# Side-chain requirements of a nanobody against a cytidyltransferase-like protein

A helix-borne phenylalanine stood at the centre of the modelled site on the target, a cytidyltransferase-like domain-containing protein from a Flavobacteriales bacterium. Other hydrophobic residues lay beside it, with charged helices and loops around them. All structures and binding effects described here came from computational prediction, not from experiment.

Target sequence: MKEGEDKTAVFSFGRMNPPTTGHGKLIKKVMSVAKKVGGIPMIYPSKTEDKKKNPLTYKTKVEVLTDVFGDVINTNTNIKTPFDVLEYLNKKKFSKVVFVVGSDRVAEFQKNMSKFVESDLENIKDFSVVSAGDRDPDAEGVKGISGSKMREYVKKDKFKKFTVGLMTNNSKLAKKVFKELQKRMK

Starting nanobody: QVQLVESGGGLVQAGGSLKVSCAASGRSFEFLDMAWFRQAPGKEREFVSGILHDGRTKYADSVKGRFTISRDNTKNTVSLQMDSLKPEDTAVYYCAAVYMSLYYGLDEGDMKYWGQGTQVTVSS

Residues are numbered sequentially along each chain, without an antibody numbering scheme. Initially, binder F31 in CDR1 and Y99 and M100 in CDR3 surrounded that phenylalanine, target F83, while CDR3 continued toward target F13 and R15. Each design introduced one mutation into the parent sequence, the best available at that point, and replaced it only if predicted to bind better.

## 1. G109->D

G109->D, applied to CDR3, yielded a binder predicted to be tighter and became the parent sequence. The glycine backbone had hydrogen-bonded to target T48, whereas the aspartate backbone bonded to target K80, and binder S101 came to rest against target T81. The new carboxylate lay unfavourably near target D50, so the benefit plausibly came from restraining a flexible loop rather than from charge.

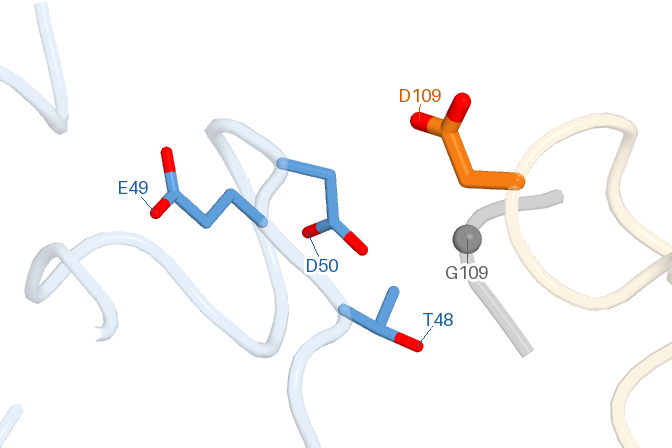
G109->D near target T48, E49 and D50, with the old side chain gray, the new one orange and target residues blue. In every panel, a dashed line is a polar contact in that particular model; only those that persist from model to model count as bonds in the text.

## 2. M100->Y

Against the parent sequence, M100->Y roughly tied on predicted affinity and was not kept. Both side chains at this CDR3 position lay against target F83, E108, F109 and N112, and tyrosine added hydrogen bonds to E108 and N112. These may have been offset nearby, where binder L102 lost its hold on target P82 and its backbone bond to target R105.

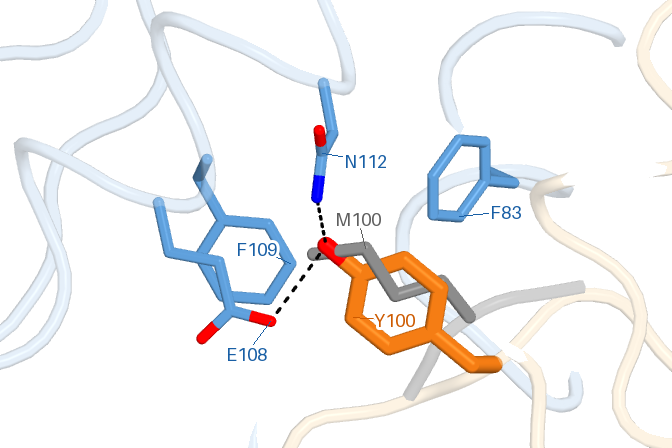
M100->Y with target F83, E108, F109 and N112.

## 3. V98->R

The prediction flagged V98->R as an affinity gain, and it was carried forward. In CDR3, valine had only grazed target K80 and T81, while arginine settled against T81. Salt bridges also appeared from binder D107 to target R15 and from binder K112 to target E87, suggesting that arginine helped partly by positioning the rest of the loop.

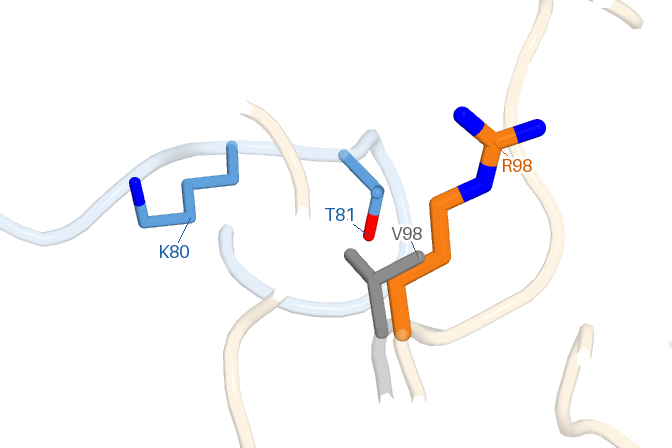
V98->R beside target K80 and T81.

## 4. L102->F

L102->F yielded a far looser binder in the prediction. This CDR3 leucine had nestled among target F13, P82, R105 and F109. Phenylalanine retained those neighbours and also reached target F99 and D136, but the binder's newly acquired salt bridges to target R15 and E87 disappeared. The ring was probably too bulky to enter without displacing the loop.

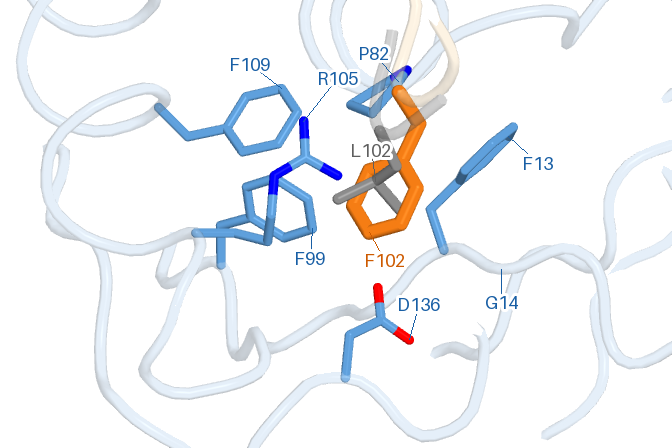
L102->F among target F13, P82, F99, R105, F109 and D136.

## 5. R98->L

The R98->L variant lost heavily to the parent sequence on predicted affinity. Leucine touched target T81 as arginine had, so that contact could not explain arginine's advantage. The losses lay elsewhere: binder Y99 no longer bonded to target E87, Y103 left target G14, and D107 released target R15. An indirect effect on CDR3 conformation seemed likely.

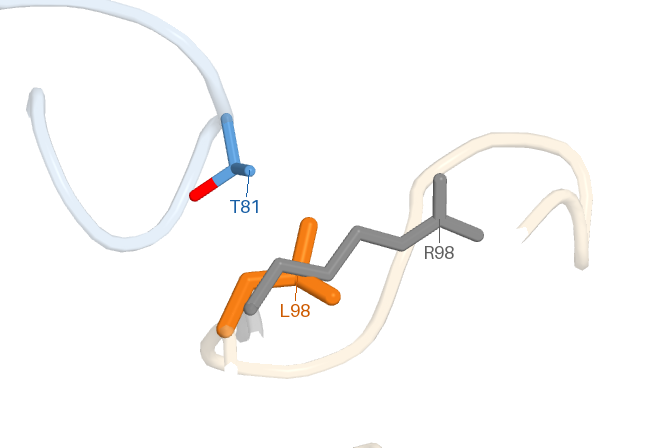
R98->L beside target T81.

## 6. M100->P

M100->P was flagged for a large loss of computed affinity. Proline retained target F83 but gave up methionine's contacts with target E108, F109 and N112, and binder F31 also came away from F83. Since tyrosine had been tolerated, the position appeared to need a side chain long enough to span this patch, although proline may also have distorted the backbone.

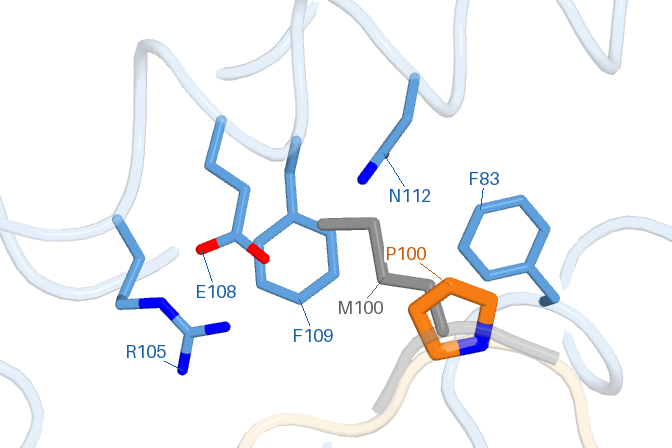
M100->P with target F83, R105, E108, F109 and N112.

## 7. F31->K

F31->K, applied to CDR1, yielded a binder expected to be looser. Phenylalanine had lain against target F83, K115 and F116. Lysine kept F83 and hydrogen-bonded to target N112, but abandoned F116 and brought positive charge close to K115. The polar bond was apparently a poor exchange for a nonpolar ring in aromatic surroundings.

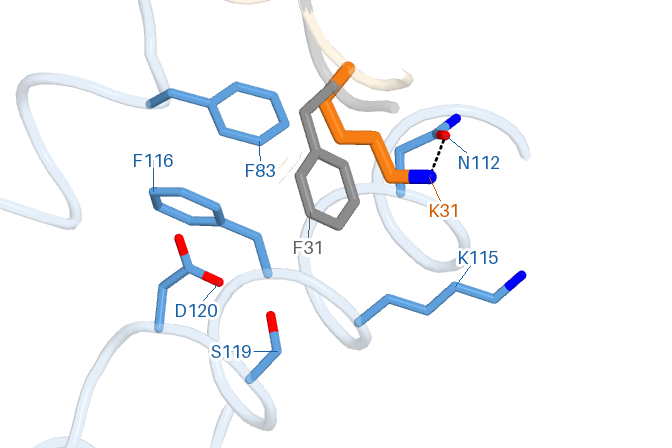
F31->K near target F83, N112, K115 and F116.

## 8. Y104->I

Y104->I approximately tied with the parent sequence on modelled affinity and was not adopted. The CDR3 tyrosine had leaned on target R105, whereas isoleucine made no lasting contact with the target. The ring therefore seemed to contribute little, unless a new contact between binder E30 and target K115 compensated for it.

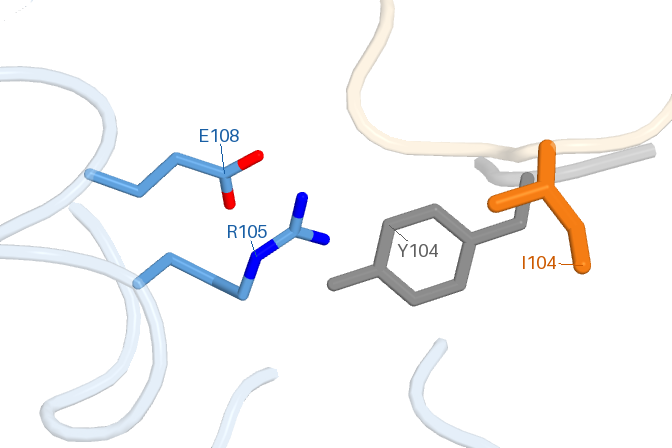
Y104->I near target R105 and E108.

## 9. F31->Y

The flag on F31->Y indicated a predicted affinity loss. Tyrosine preserved the contacts with target F83, K115 and F116 and added N112, although the salt bridge from binder D107 to target R15 lapsed. The local contacts did not explain the result. Together with lysine, it suggested that polar groups were unwelcome at this CDR1 position.

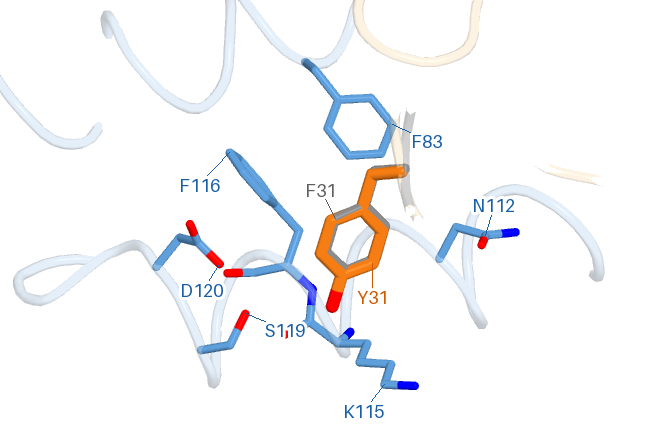
F31->Y near target F83, N112, K115 and F116.

## 10. Y99->W

Y99->W yielded a looser binder according to the prediction. Like the CDR3 tyrosine, tryptophan rested against target F83, E87 and F116 and hydrogen-bonded to E87. Nothing in these contacts accounted for the decline, though the larger ring may have shifted the loop, since binder D107 again lost target R15.

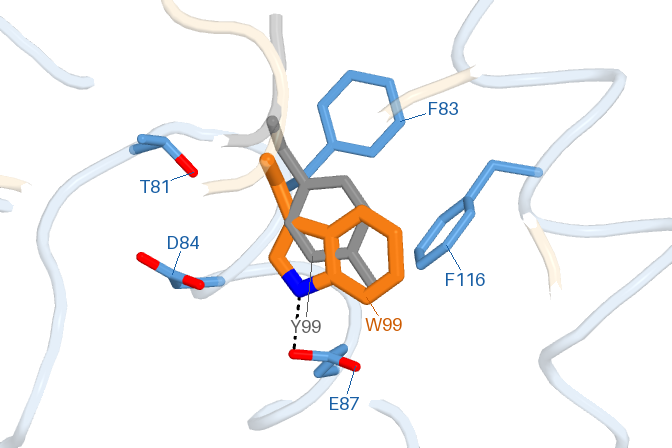
Y99->W with target F83, D84, E87 and F116.

## 11. L102->Y

Against the parent sequence, L102->Y lost by a wide margin on predicted affinity. Tyrosine extended to target F99 and hydrogen-bonded to target D136, but no longer lay against target R105, and binder D107 parted from target R15. Both aromatic replacements had thus reached further and fared much worse, consistent with a recess sized for leucine.

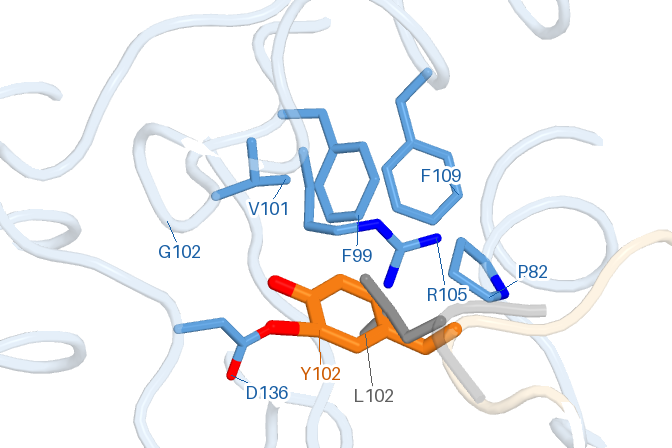
L102->Y among target P82, F99, R105, F109 and D136.

## 12. D109->S

D109->S was flagged as about neutral for computed affinity, and the parent sequence was retained. Serine surrendered aspartate's contact with target T48 and its hydrogen bond to the target E49 backbone, while preserving the backbone bond to target K80. The carboxylate therefore appeared dispensable.

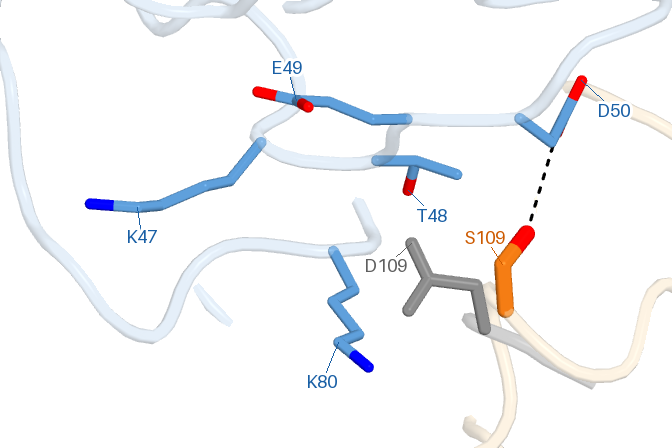
D109->S near target T48, E49, D50 and K80.

## 13. K112->D

K112->D yielded a binder predicted to be far looser, for which no reliable bound arrangement emerged. The CDR3 lysine had formed salt bridges with target D84 and E87. The variant's contacts could not be interpreted, but reversing the charge would be expected to replace attraction to this acidic pair with repulsion.

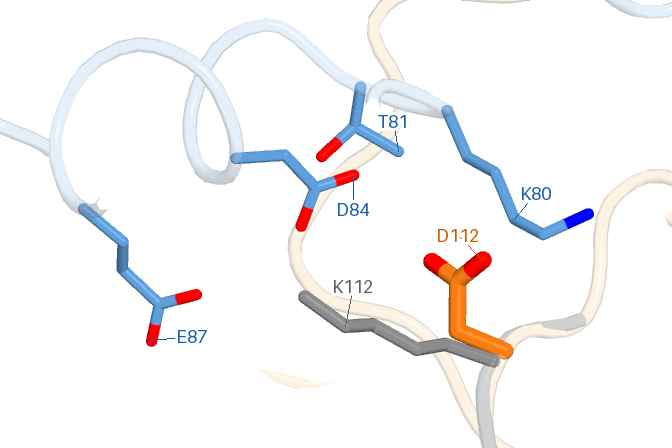
K112->D, laid onto the earlier design's pose, with target K80, T81, D84 and E87.

## 14. G105->D

The G105->D variant won on predicted affinity and became the new parent sequence. This CDR3 glycine had made no persistent contact, whereas aspartate formed a salt bridge with target R15, taking over from binder D107. Binder K112 also settled against target K80. Although binder R98 now lay near the like-charged R15, position 105 presumably offered a better approach to that target arginine.

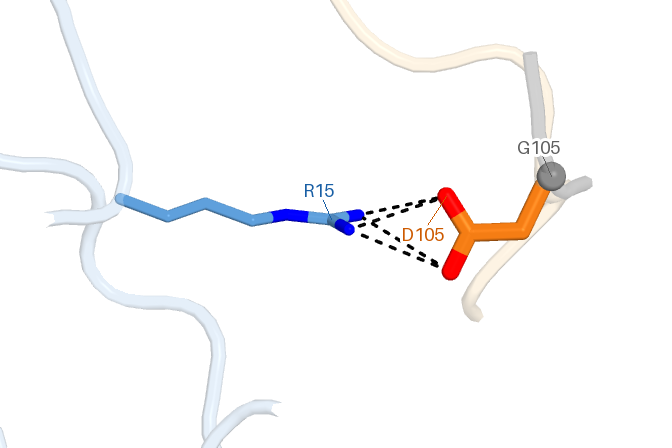
G105->D beside target R15.

## 15. D109->L

The prediction flagged essentially no affinity change for D109->L, which was not kept. Leucine lay against target E49 in place of aspartate's contacts with target T48 and the E49 backbone. Aspartate, serine and leucine all shared the backbone bond to target K80, which glycine had lacked, suggesting that backbone geometry mattered more here than side-chain chemistry.

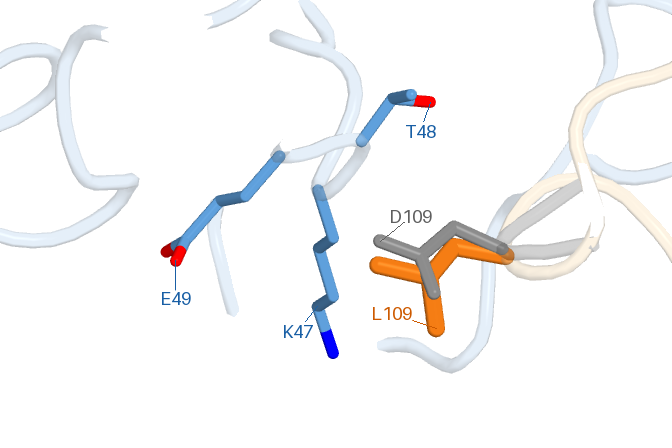
D109->L near target K47, T48 and E49.

## 16. Y99->D

Y99->D yielded a much looser binder in the model. Aspartate still touched target F83, but lost tyrosine's contact with target F116 and its hydrogen bond to target E87. It also placed negative charge beside target D84 and E87. Reduced aromatic contact and electrostatic repulsion probably both contributed.

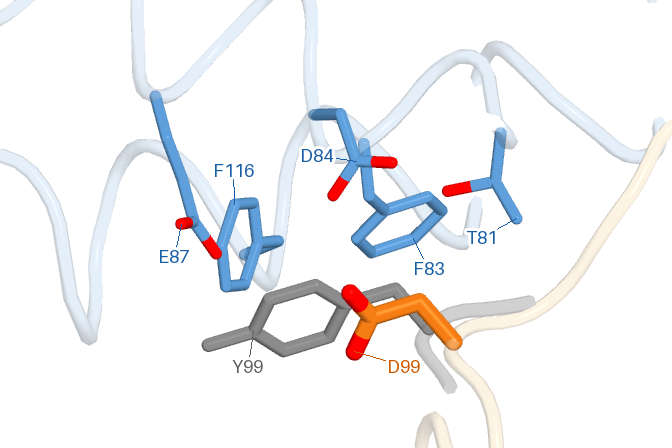
Y99->D with target F83, D84, E87 and F116.

## 17. R98->S

Against the parent sequence, R98->S lost on predicted affinity. Serine removed the like-charge pairing with target R15, but scarcely reached target T81, and binder Y99 no longer rested against target E87. Valine, leucine and serine had all fared worse than arginine, implying that its length or charge supported the loop, although the contacts did not establish how.

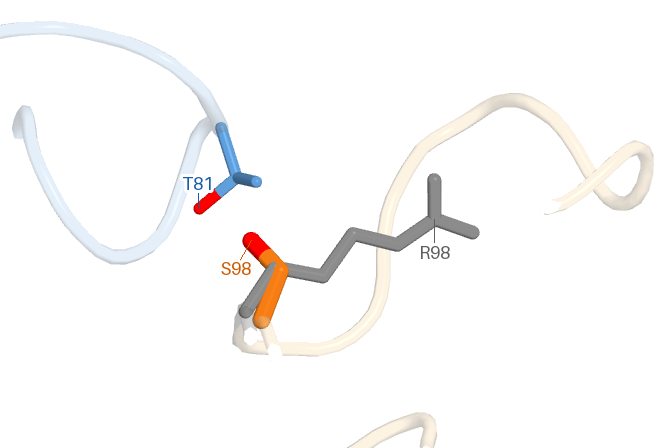
R98->S beside target T81.

## 18. Y103->L

Y103->L was flagged for a large predicted affinity loss. The CDR3 tyrosine had lain against target G14, R15 and D138, hydrogen-bonding to D138 and the R15 backbone. Leucine touched target F13 and R15 but made neither bond, and binder D110 lost its salt bridge to R15. This polar part of the site appeared to require both the ring's reach and its hydroxyl.

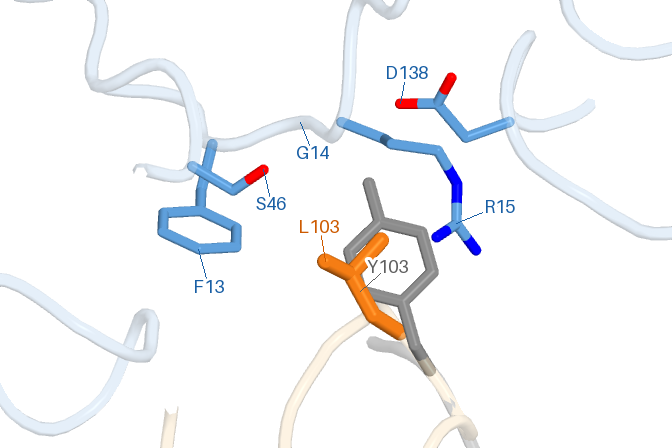
Y103->L among target F13, G14, R15, S46 and D138.

## The final design and the preferences of the site

The best design overall was the fourteenth, which combined G109->D + V98->R + G105->D. It was predicted to bind far better than the starting nanobody, with a confidently modelled interface.

Final sequence: QVQLVESGGGLVQAGGSLKVSCAASGRSFEFLDMAWFRQAPGKEREFVSGILHDGRTKYADSVKGRFTISRDNTKNTVSLQMDSLKPEDTAVYYCAARYMSLYYDLDEDDMKYWGQGTQVTVSS

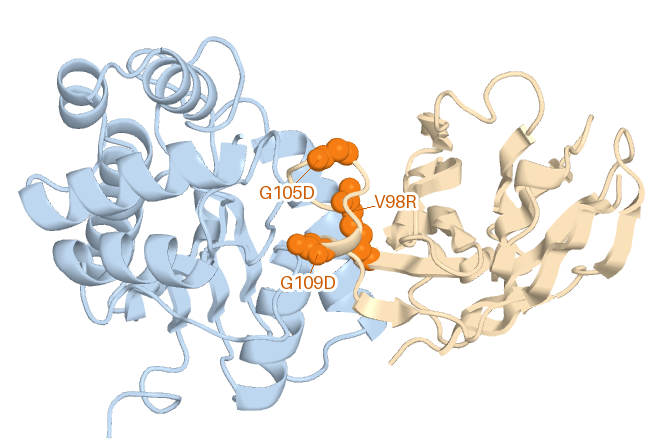
The final complex, with the target pale blue, the binder pale orange and side chains that differ from the start as orange spheres.

The predictions favoured a closely fitted hydrophobic centre. Binder position 31 preferred phenylalanine against target F83 and F116, and position 99 preferred tyrosine, which also bonded to target E87. Position 100 needed the reach of methionine or tyrosine, while position 102 suited leucine beside target F13, P82 and F109.

Around this centre, the predictions favoured specific polar partners: binder Y103 for target D138 and the R15 backbone, binder D105 for the R15 side chain, and binder K112 for target D84 and E87. Arginine was preferred at binder position 98, beside target T81. Position 104 tolerated isoleucine, and position 109 accepted each replacement for glycine that was tried.

The binder changes to avoid, on these predictions, were aromatic rings at 102, proline at 100, acids at 99 or 112, tryptophan at 99, polar groups at 31, and shorter, uncharged side chains at 98 or 103. Additional contacts alone did not reliably improve predicted binding, and this target favoured side chains that fitted their own surroundings while preserving the rest of the CDR3 interface.